Reshaping a minibinder's interface with a DUF2383 protein

The target is a DUF2383 domain-containing protein from Cytophagales. Its site is almost entirely helical and is covered by a 93-residue minibinder.

Target sequence: MEAKATQALVNELIETLKDGQKGYAEAMTDVEDAQLKDTFKKYAAQRASYITELEDQMFKLDLKPDEESSITGTVHRAWINLKGALTSKDNKSILSECERGEDYAKTAYQTALKAQDLPGTLKTVIEKQYQGVQEAHNNIRAMRDSAK

Starting binder: SDDDDSEVEGVDIENLDALLARFPDLARARQRAKDAIDSGDEEAIRRAYRELYNTFKRIMVKYKNRQKRKHGLTSYQIEMFDIDMDHYDPDNQ

Predicted starting complex, target first:
Amino acid sequence: MEAKATQALVNELIETLKDGQKGYAEAMTDVEDAQLKDTFKKYAAQRASYITELEDQMFKLDLKPDEESSITGTVHRAWINLKGALTSKDNKSILSECERGEDYAKTAYQTALKAQDLPGTLKTVIEKQYQGVQEAHNNIRAMRDSAK
Amino acid sequence: SDDDDSEVEGVDIENLDALLARFPDLARARQRAKDAIDSGDEEAIRRAYRELYNTFKRIMVKYKNRQKRKHGLTSYQIEMFDIDMDHYDPDNQ
């Protein structure tokens, strides 16, 4: 895989993680339940930690961070904006949006891991983060299914 | 048509007001979704979300094609776009 393609892939994962971090921060504000607030705070912190790990990998690989929005991230945010105000603010609805955000992140990781010839240390980091994203997705889904 | 992507030139698609102003059919679809939700008519809601998704997808395909032509896109970026469009499909949610 060319360095430019690797750089774009990692920057898109970082953008996905930043969107997820923001999403959890907003969800934390929208709910009153202390357990939900703590869960959303935990997953926002998880996203921040994953961003740092990927930035460290980029530094080690002499890849450049890119603050410019990706096409995928831009389209994702456009869809979220389009759906804004159409979504309810009850706990189950908020958890459903979080689950969709986790599914988006899970898909980004799955697609990244299909890439040929990822540098071995970067691939290992992405695989570990993918496992954590899957666990977060499953937990959020379980909480949604238990919510009224 | 999907081949003519000049419609999306210069549009900040993350700016909702700009997007809706450029694409009145998208604005109408969004308004119908709002009206359907307010009515509580489940069939109307389903139809409105379908129209909203279909209209959004047509516009974003044009946006993607323009970005590919102007800047190029990696295989990862193209695959992610396709997967994301499928995830927005109301039948997949």

One side of the site is a largely hydrophobic strip formed by target Ile71, Val75, Ala78, Trp79, Leu82 and Leu86, met mainly by binder helices 3 and 4. Binder helix 5 lies across the other side, around target Arg100, Tyr104, Thr107 and Thr111. All structures and binding effects here are computed from models, not measured. Each trial alters the best binder so far, called the template, and is judged against it.

Trial 1. Leu26Phe with Lys64Arg gives a far poorer predicted binder. Position 26, in helix 3, still rests on target Leu82, but Arg64, in helix 4, only grazes the target Ile71 that lysine lay against. Binder Ile13 also loses target Val75 and Ala78. The bulkier pair may disturb the fit along the strip, and neither is kept.

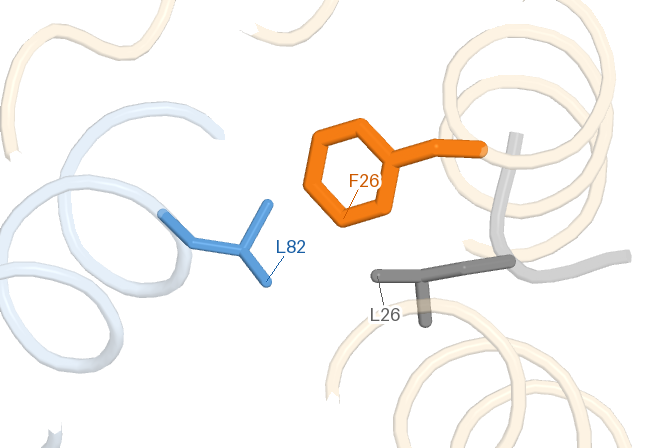
Leu26Phe beside target Leu82, with the old side chain gray, the new one orange and the target residue blue. The close-ups each come from a single predicted structure, whose polar contacts are dashed; the text goes by what most predictions agree on, which may be fewer bonds.

Trial 2. With Arg30Glu and Phe56Trp, the modelled interface deteriorates sharply. In the template, Arg30 of helix 3 hydrogen-bonds to the backbone of target Leu82, and Phe56 of helix 4 sits among target Val75, Ala78, Trp79 and Leu82. The variant cannot be placed reliably, so its contacts are unknown. Glutamate cannot donate that bond and tryptophan may be too large, so either could be responsible.

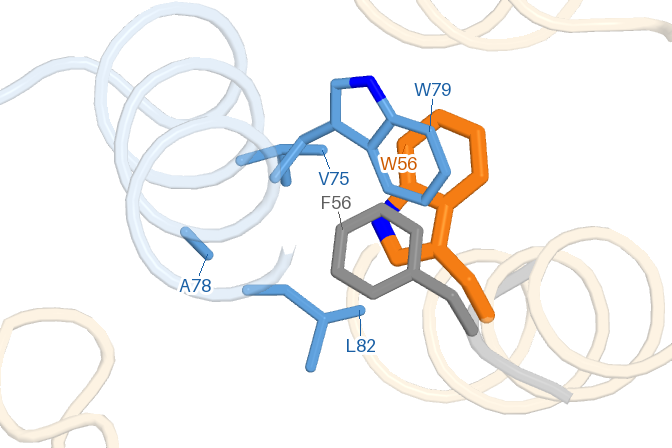
Phe56Trp laid onto the template's pose, with target Val75, Ala78, Trp79 and Leu82.

Trial 3. Lys64Phe and Asp84Arg make a far better predicted binder. Phe64 meets target Ile71 as lysine did, but offers a nonpolar ring in place of a charged chain. In helix 5, Arg84 keeps aspartate's contact with target Tyr104 and also reaches target His76, lying against it and forming a hydrogen bond. Both the hydrophobic match and the longer reach plausibly help, and the pair enters the template.

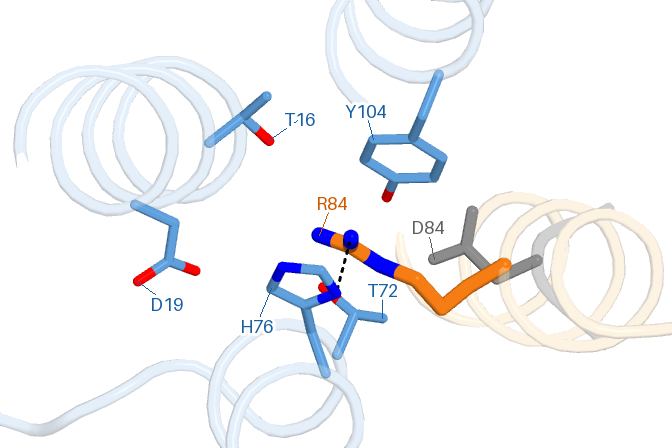
Asp84Arg with target Thr72, His76 and Tyr104.

Trial 4. After Leu26His and Gln77Met, the design is less likely to bind, by the model. His26 still touches target Leu82, while position 77, in helix 5, trades target Ala8 for target Glu68, Ser69 and Thr72. Both rings tried at position 26 accompany a decline, suggesting that leucine suits this nonpolar spot, although neither is tested alone. The template stands.

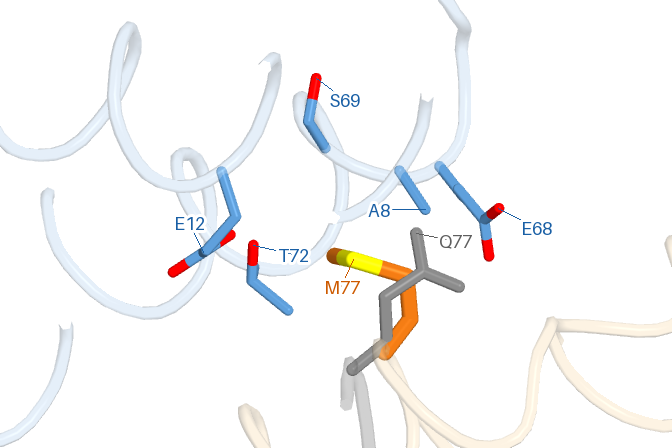
Gln77Met with target Ala8, Glu68, Ser69 and Thr72.

Trial 5. Ile13Met is paired with Tyr88Leu, and the modelled interface improves. Met13, in a loop, keeps target Thr74 but gives up target Val75 and Ala78. Leu88, in helix 5, stays against target Trp79 without tyrosine's hydrogen bond to target His76. These losses do not explain the gain, though new packing of binder Leu52 against target Trp79 and binder Phe81 against target Ile71 may contribute. Both substitutions carry forward.

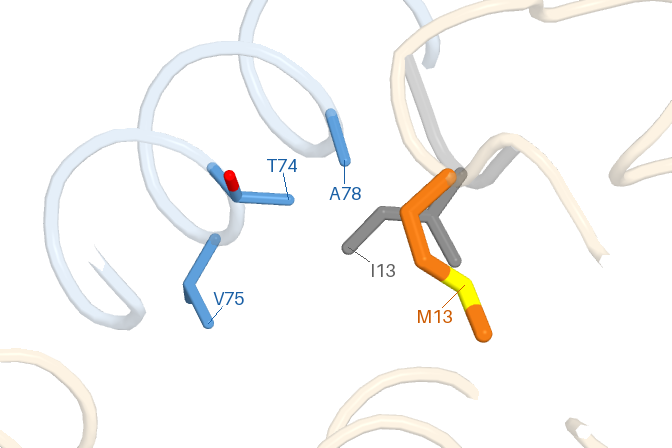
Ile13Met with target Thr74, Val75 and Ala78.

Trial 6. Tyr49Asp and His87Asn yield a better predicted binder. In helix 4, Tyr49 only brushed target Lys83 and Leu86, whereas Asp49 forms a salt bridge with that lysine. In helix 5, Asn87 keeps histidine's hydrogen bond to the backbone of target Arg100 and adds one to its side chain. Each seems to give a basic target residue a suitable polar partner, and both join the template.

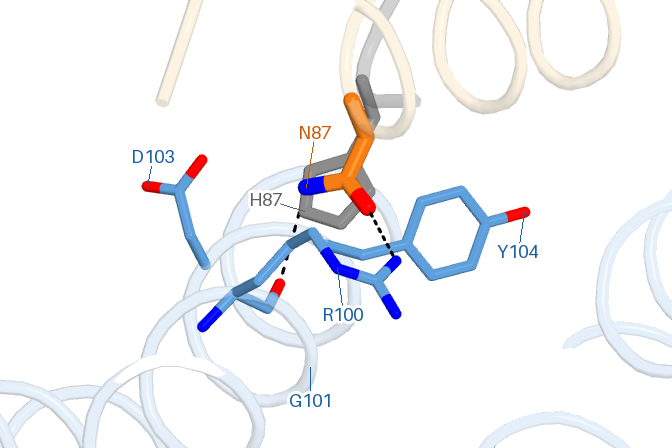
His87Asn with target Arg100, Asp103 and Tyr104.

Trial 7. Phe81Leu with Leu88Phe is a poorer predicted binder. Both lie in helix 5. Leu81 keeps target Val75 but exchanges target Ile71 for Thr72, and binder Phe64 loses that isoleucine too. Phe88 spreads from target Trp79 onto Val75 and His76. The extra contacts apparently do not make up for thinner coverage of target Ile71, and the pair is dropped.

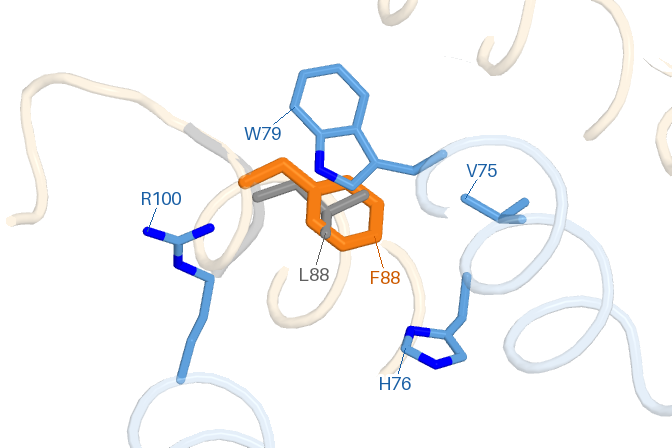
Leu88Phe with target Val75, His76, Trp79 and Arg100.

Trial 8. Met60Leu and Leu88Asp leave the design much less likely to bind, by the model. Leu60, in helix 4, touches target Val75 just as methionine did. Asp88 gains hydrogen bonds to target His76 and Trp79, while binder Phe56 loses target Val75. Stripping water from a carboxylate beside the tryptophan may cost more than the new bonds repay.

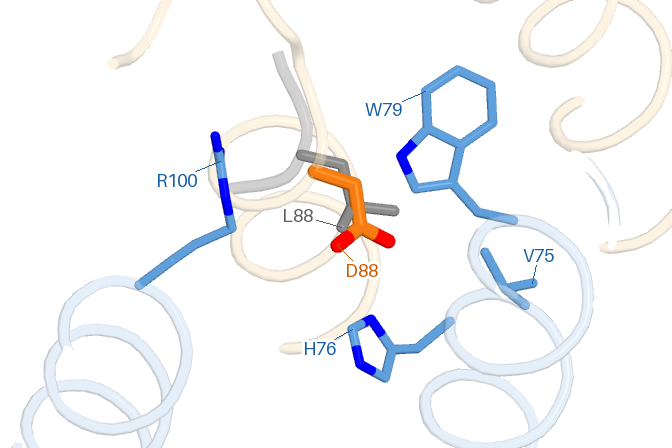
Leu88Asp with target Val75, His76, Trp79 and Arg100.

Trial 9. With Leu16Ser and Leu73Tyr, predicted binding is about the same. Ser16, in helix 2, largely withdraws from target Asn81 and Leu82, but binder Leu20 now meets the latter, perhaps compensating. Loop residue Tyr73 preserves leucine's contact with target Ile71. The template is retained.

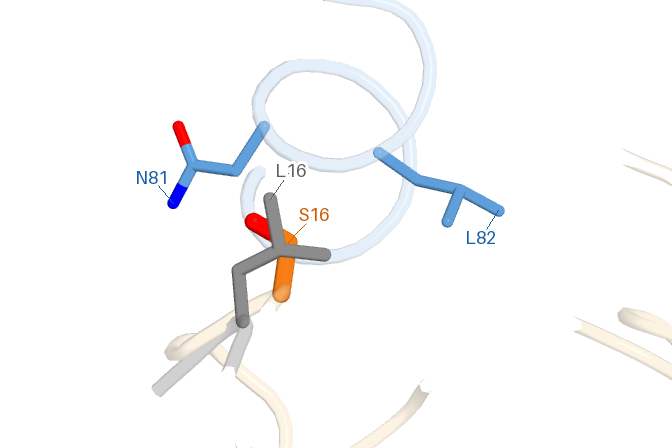
Leu16Ser with target Asn81 and Leu82.

Trial 10. Under Glu79Leu and Leu88Ala, the modelled interface deteriorates. These helix 5 positions keep their respective partners, target Thr111 and Trp79, though binder Phe81 loses target Ile71. Alanine offers the tryptophan less surface than leucine does. Taken with tyrosine, phenylalanine and aspartate, this suggests that position 88 prefers a medium-sized aliphatic side chain, although every comparison includes a second substitution.

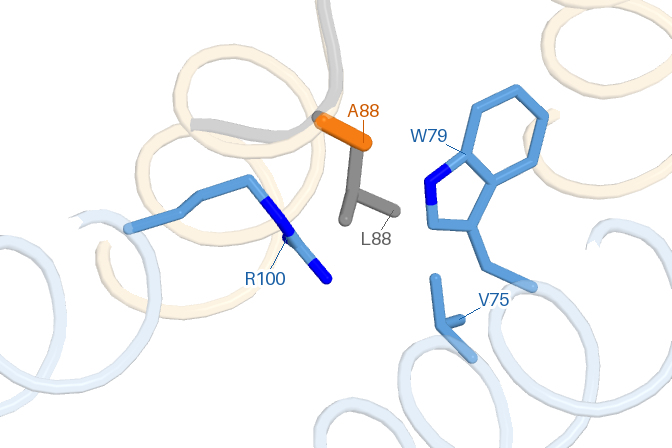
Leu88Ala with target Val75, Trp79 and Arg100.

Trial 11. Glu14Arg and Phe56Asp produce a far poorer predicted binder, and the pose shifts. Loop residue Glu14 had a salt bridge to target Arg77 and hydrogen bonds to target Thr74 and Asn81; Arg14 pairs with target Glu15 instead. Asp56 takes up target Arg77 but leaves target Val75, Ala78 and Trp79. The new salt bridges seem a poor exchange for the original polar network and aromatic packing.

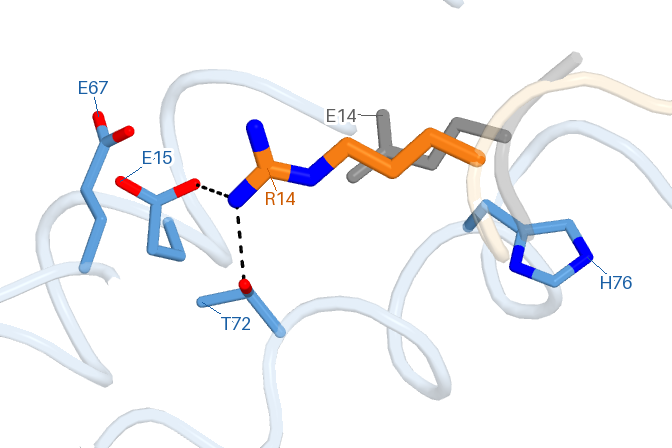
Glu14Arg with target Glu15, Glu67, Thr72 and His76, the old binder laid onto the new pose.

Trial 12. Phe56Gly with Tyr63Phe makes binding less likely, by the model. Phe63, in helix 4, retains tyrosine's contacts with target Ile71 and Thr74. Gly56 has no side chain to fill the ring's place and scarcely reaches target Trp79. That lost packing is the likelier cause, and glycine may also loosen the helix.

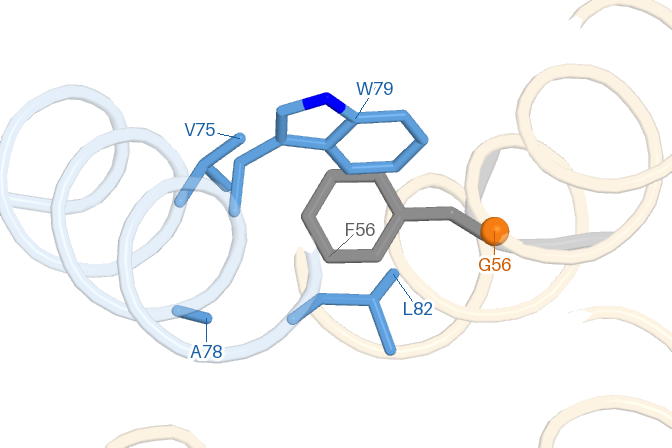
Phe56Gly with target Val75, Ala78, Trp79 and Leu82.

Trial 13. Leu20Lys and Glu79Asp leave predicted binding essentially level. Position 20, in helix 2, loses an already faint contact with target Leu82, and the shorter Asp79 hardly reaches target Thr111, which glutamate lay against. Both contacts appear dispensable, and the template stays as it is.

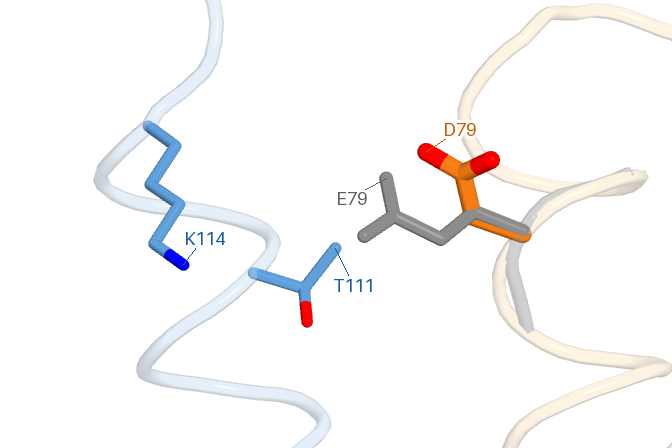
Glu79Asp with target Thr111 and Lys114.

Trial 14. With Met13Val and Tyr76Lys, the modelled interface deteriorates greatly. Val13 keeps only a trace of the contact with target Thr74. Tyr76, in helix 5, nestled among target Leu9, Glu12, Thr111 and Ala112 and hydrogen-bonded to the backbone of target Ala108; Lys76 finds no stable partner. Binder Gln77, Glu79 and Met80 also lose contacts, suggesting that the tyrosine anchors this end of the helix.

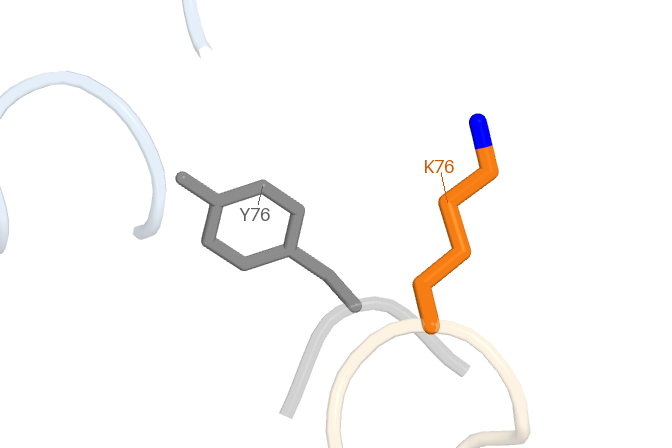
Tyr76Lys, the old binder laid onto the new pose, with no target residue near enough to draw.

Trial 15. Phe56Tyr and Phe64Tyr give a comparable predicted binder. Tyr56 keeps the ring's packing partners and adds hydrogen bonds to the backbone of target Val75 and Trp79, while Tyr64 remains on target Ile71. The rings seem to do the work, with the hydroxyls bringing no evident net benefit. Neither substitution is adopted.

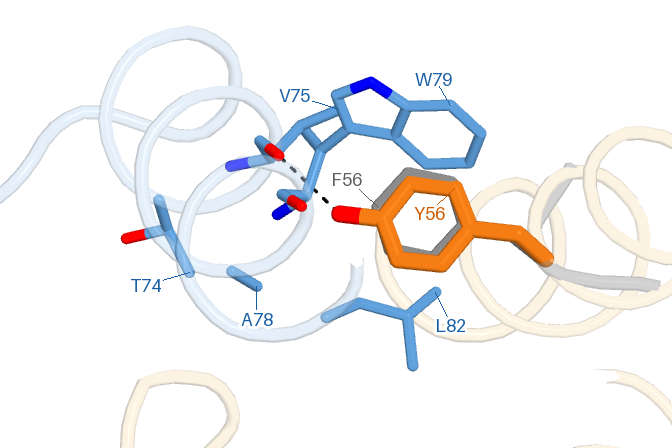
Phe56Tyr with target Val75, Ala78, Trp79 and Leu82.

Trial 16. The design carrying Tyr63Arg and Asn87Ala is a poorer predicted binder. Arg63 holds target Thr74 but loses target Ile71. Ala87 forfeits the hydrogen bonds to target Arg100 and the contact with target Tyr104. Either the hydrophobic loss or the polar one could account for the decline.

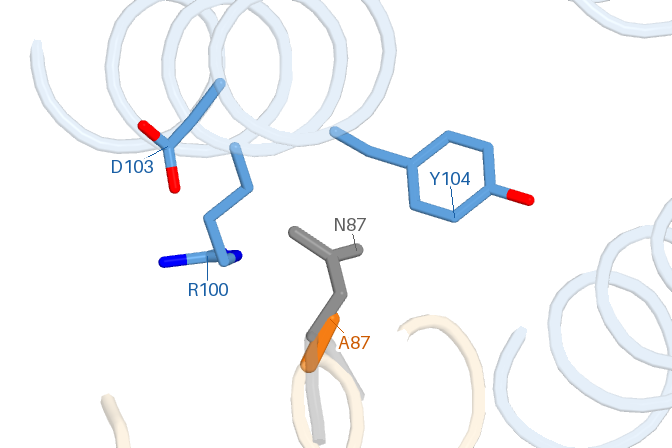
Asn87Ala with target Arg100, Asp103 and Tyr104.

Trial 17. Arg84Ala and Asn87Phe make the design far less likely to bind, by the model. Ala84 still touches target Thr72 and Tyr104 but lacks arginine's hydrogen bonds to target His76 and the Thr72 backbone. Phe87 lies against target Asp103, Tyr104 and Thr107, with no bonds to target Arg100. Removing the positive charge near that target arginine apparently cannot offset the loss of this polar network.

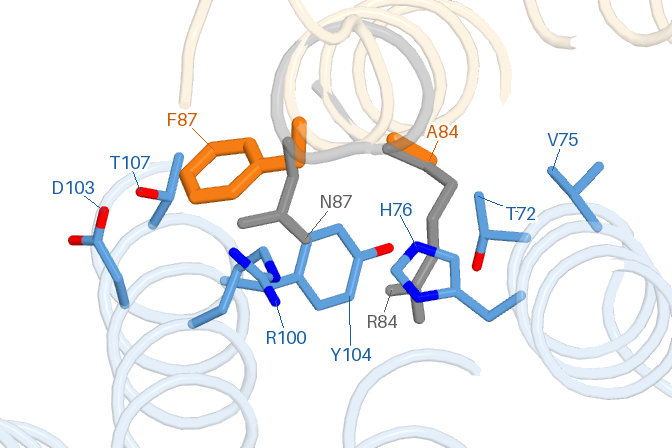
Arg84Ala and Asn87Phe with target Thr72, His76, Arg100, Asp103, Tyr104 and Thr107.

The best design overall is the template from trial 6, a far better predicted binder than the start, with a confidently modelled interface. It carries Ile13Met, Tyr49Asp, Lys64Phe, Asp84Arg, His87Asn and Tyr88Leu.

Final binder: SDDDDSEVEGVDMENLDALLARFPDLARARQRAKDAIDSGDEEAIRRADRELYNTFKRIMVKYFNRQKRKHGLTSYQIEMFDIRMDNLDPDNQ

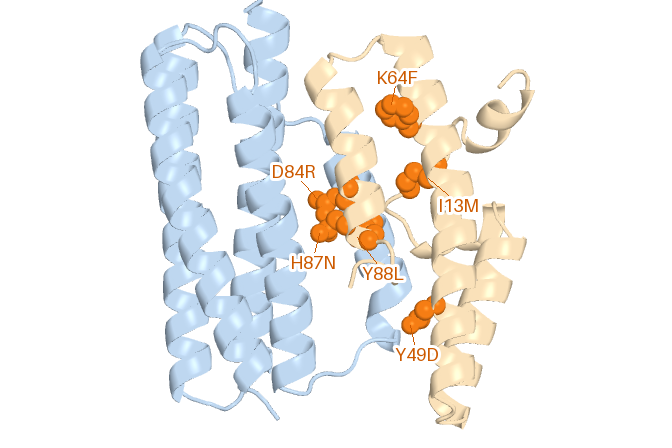
The final complex, with the target pale blue, the binder pale orange and side chains that differ from the start as orange spheres.

Because substitutions came in pairs, the preferences of single positions remain inferences. Along the hydrophobic strip, the predictions favor phenylalanine or tyrosine at binder position 56, aromatic rings at 63, 64 and 81 around target Ile71, and leucines at 26 and 88 against target Leu82 and Trp79. In helix 5 they favor Tyr76 as an anchor, a long hydrogen-bond donor such as Arg84 reaching target His76, and a compact amide, Asn87, facing target Arg100. Acidic side chains at binder positions 14 and 49 complement target Arg77 and Lys83.

The predictions disfavor charge at binder positions 56, 63, 64, 76 and 88, rings at 26 and 88, and cutting back the side chains at 56, 84, 87 or 88. Binder positions 16, 20 and 73 appear more forgiving. In these models, an added hydrogen bond or salt bridge is most promising where the hydrophobic packing around it survives.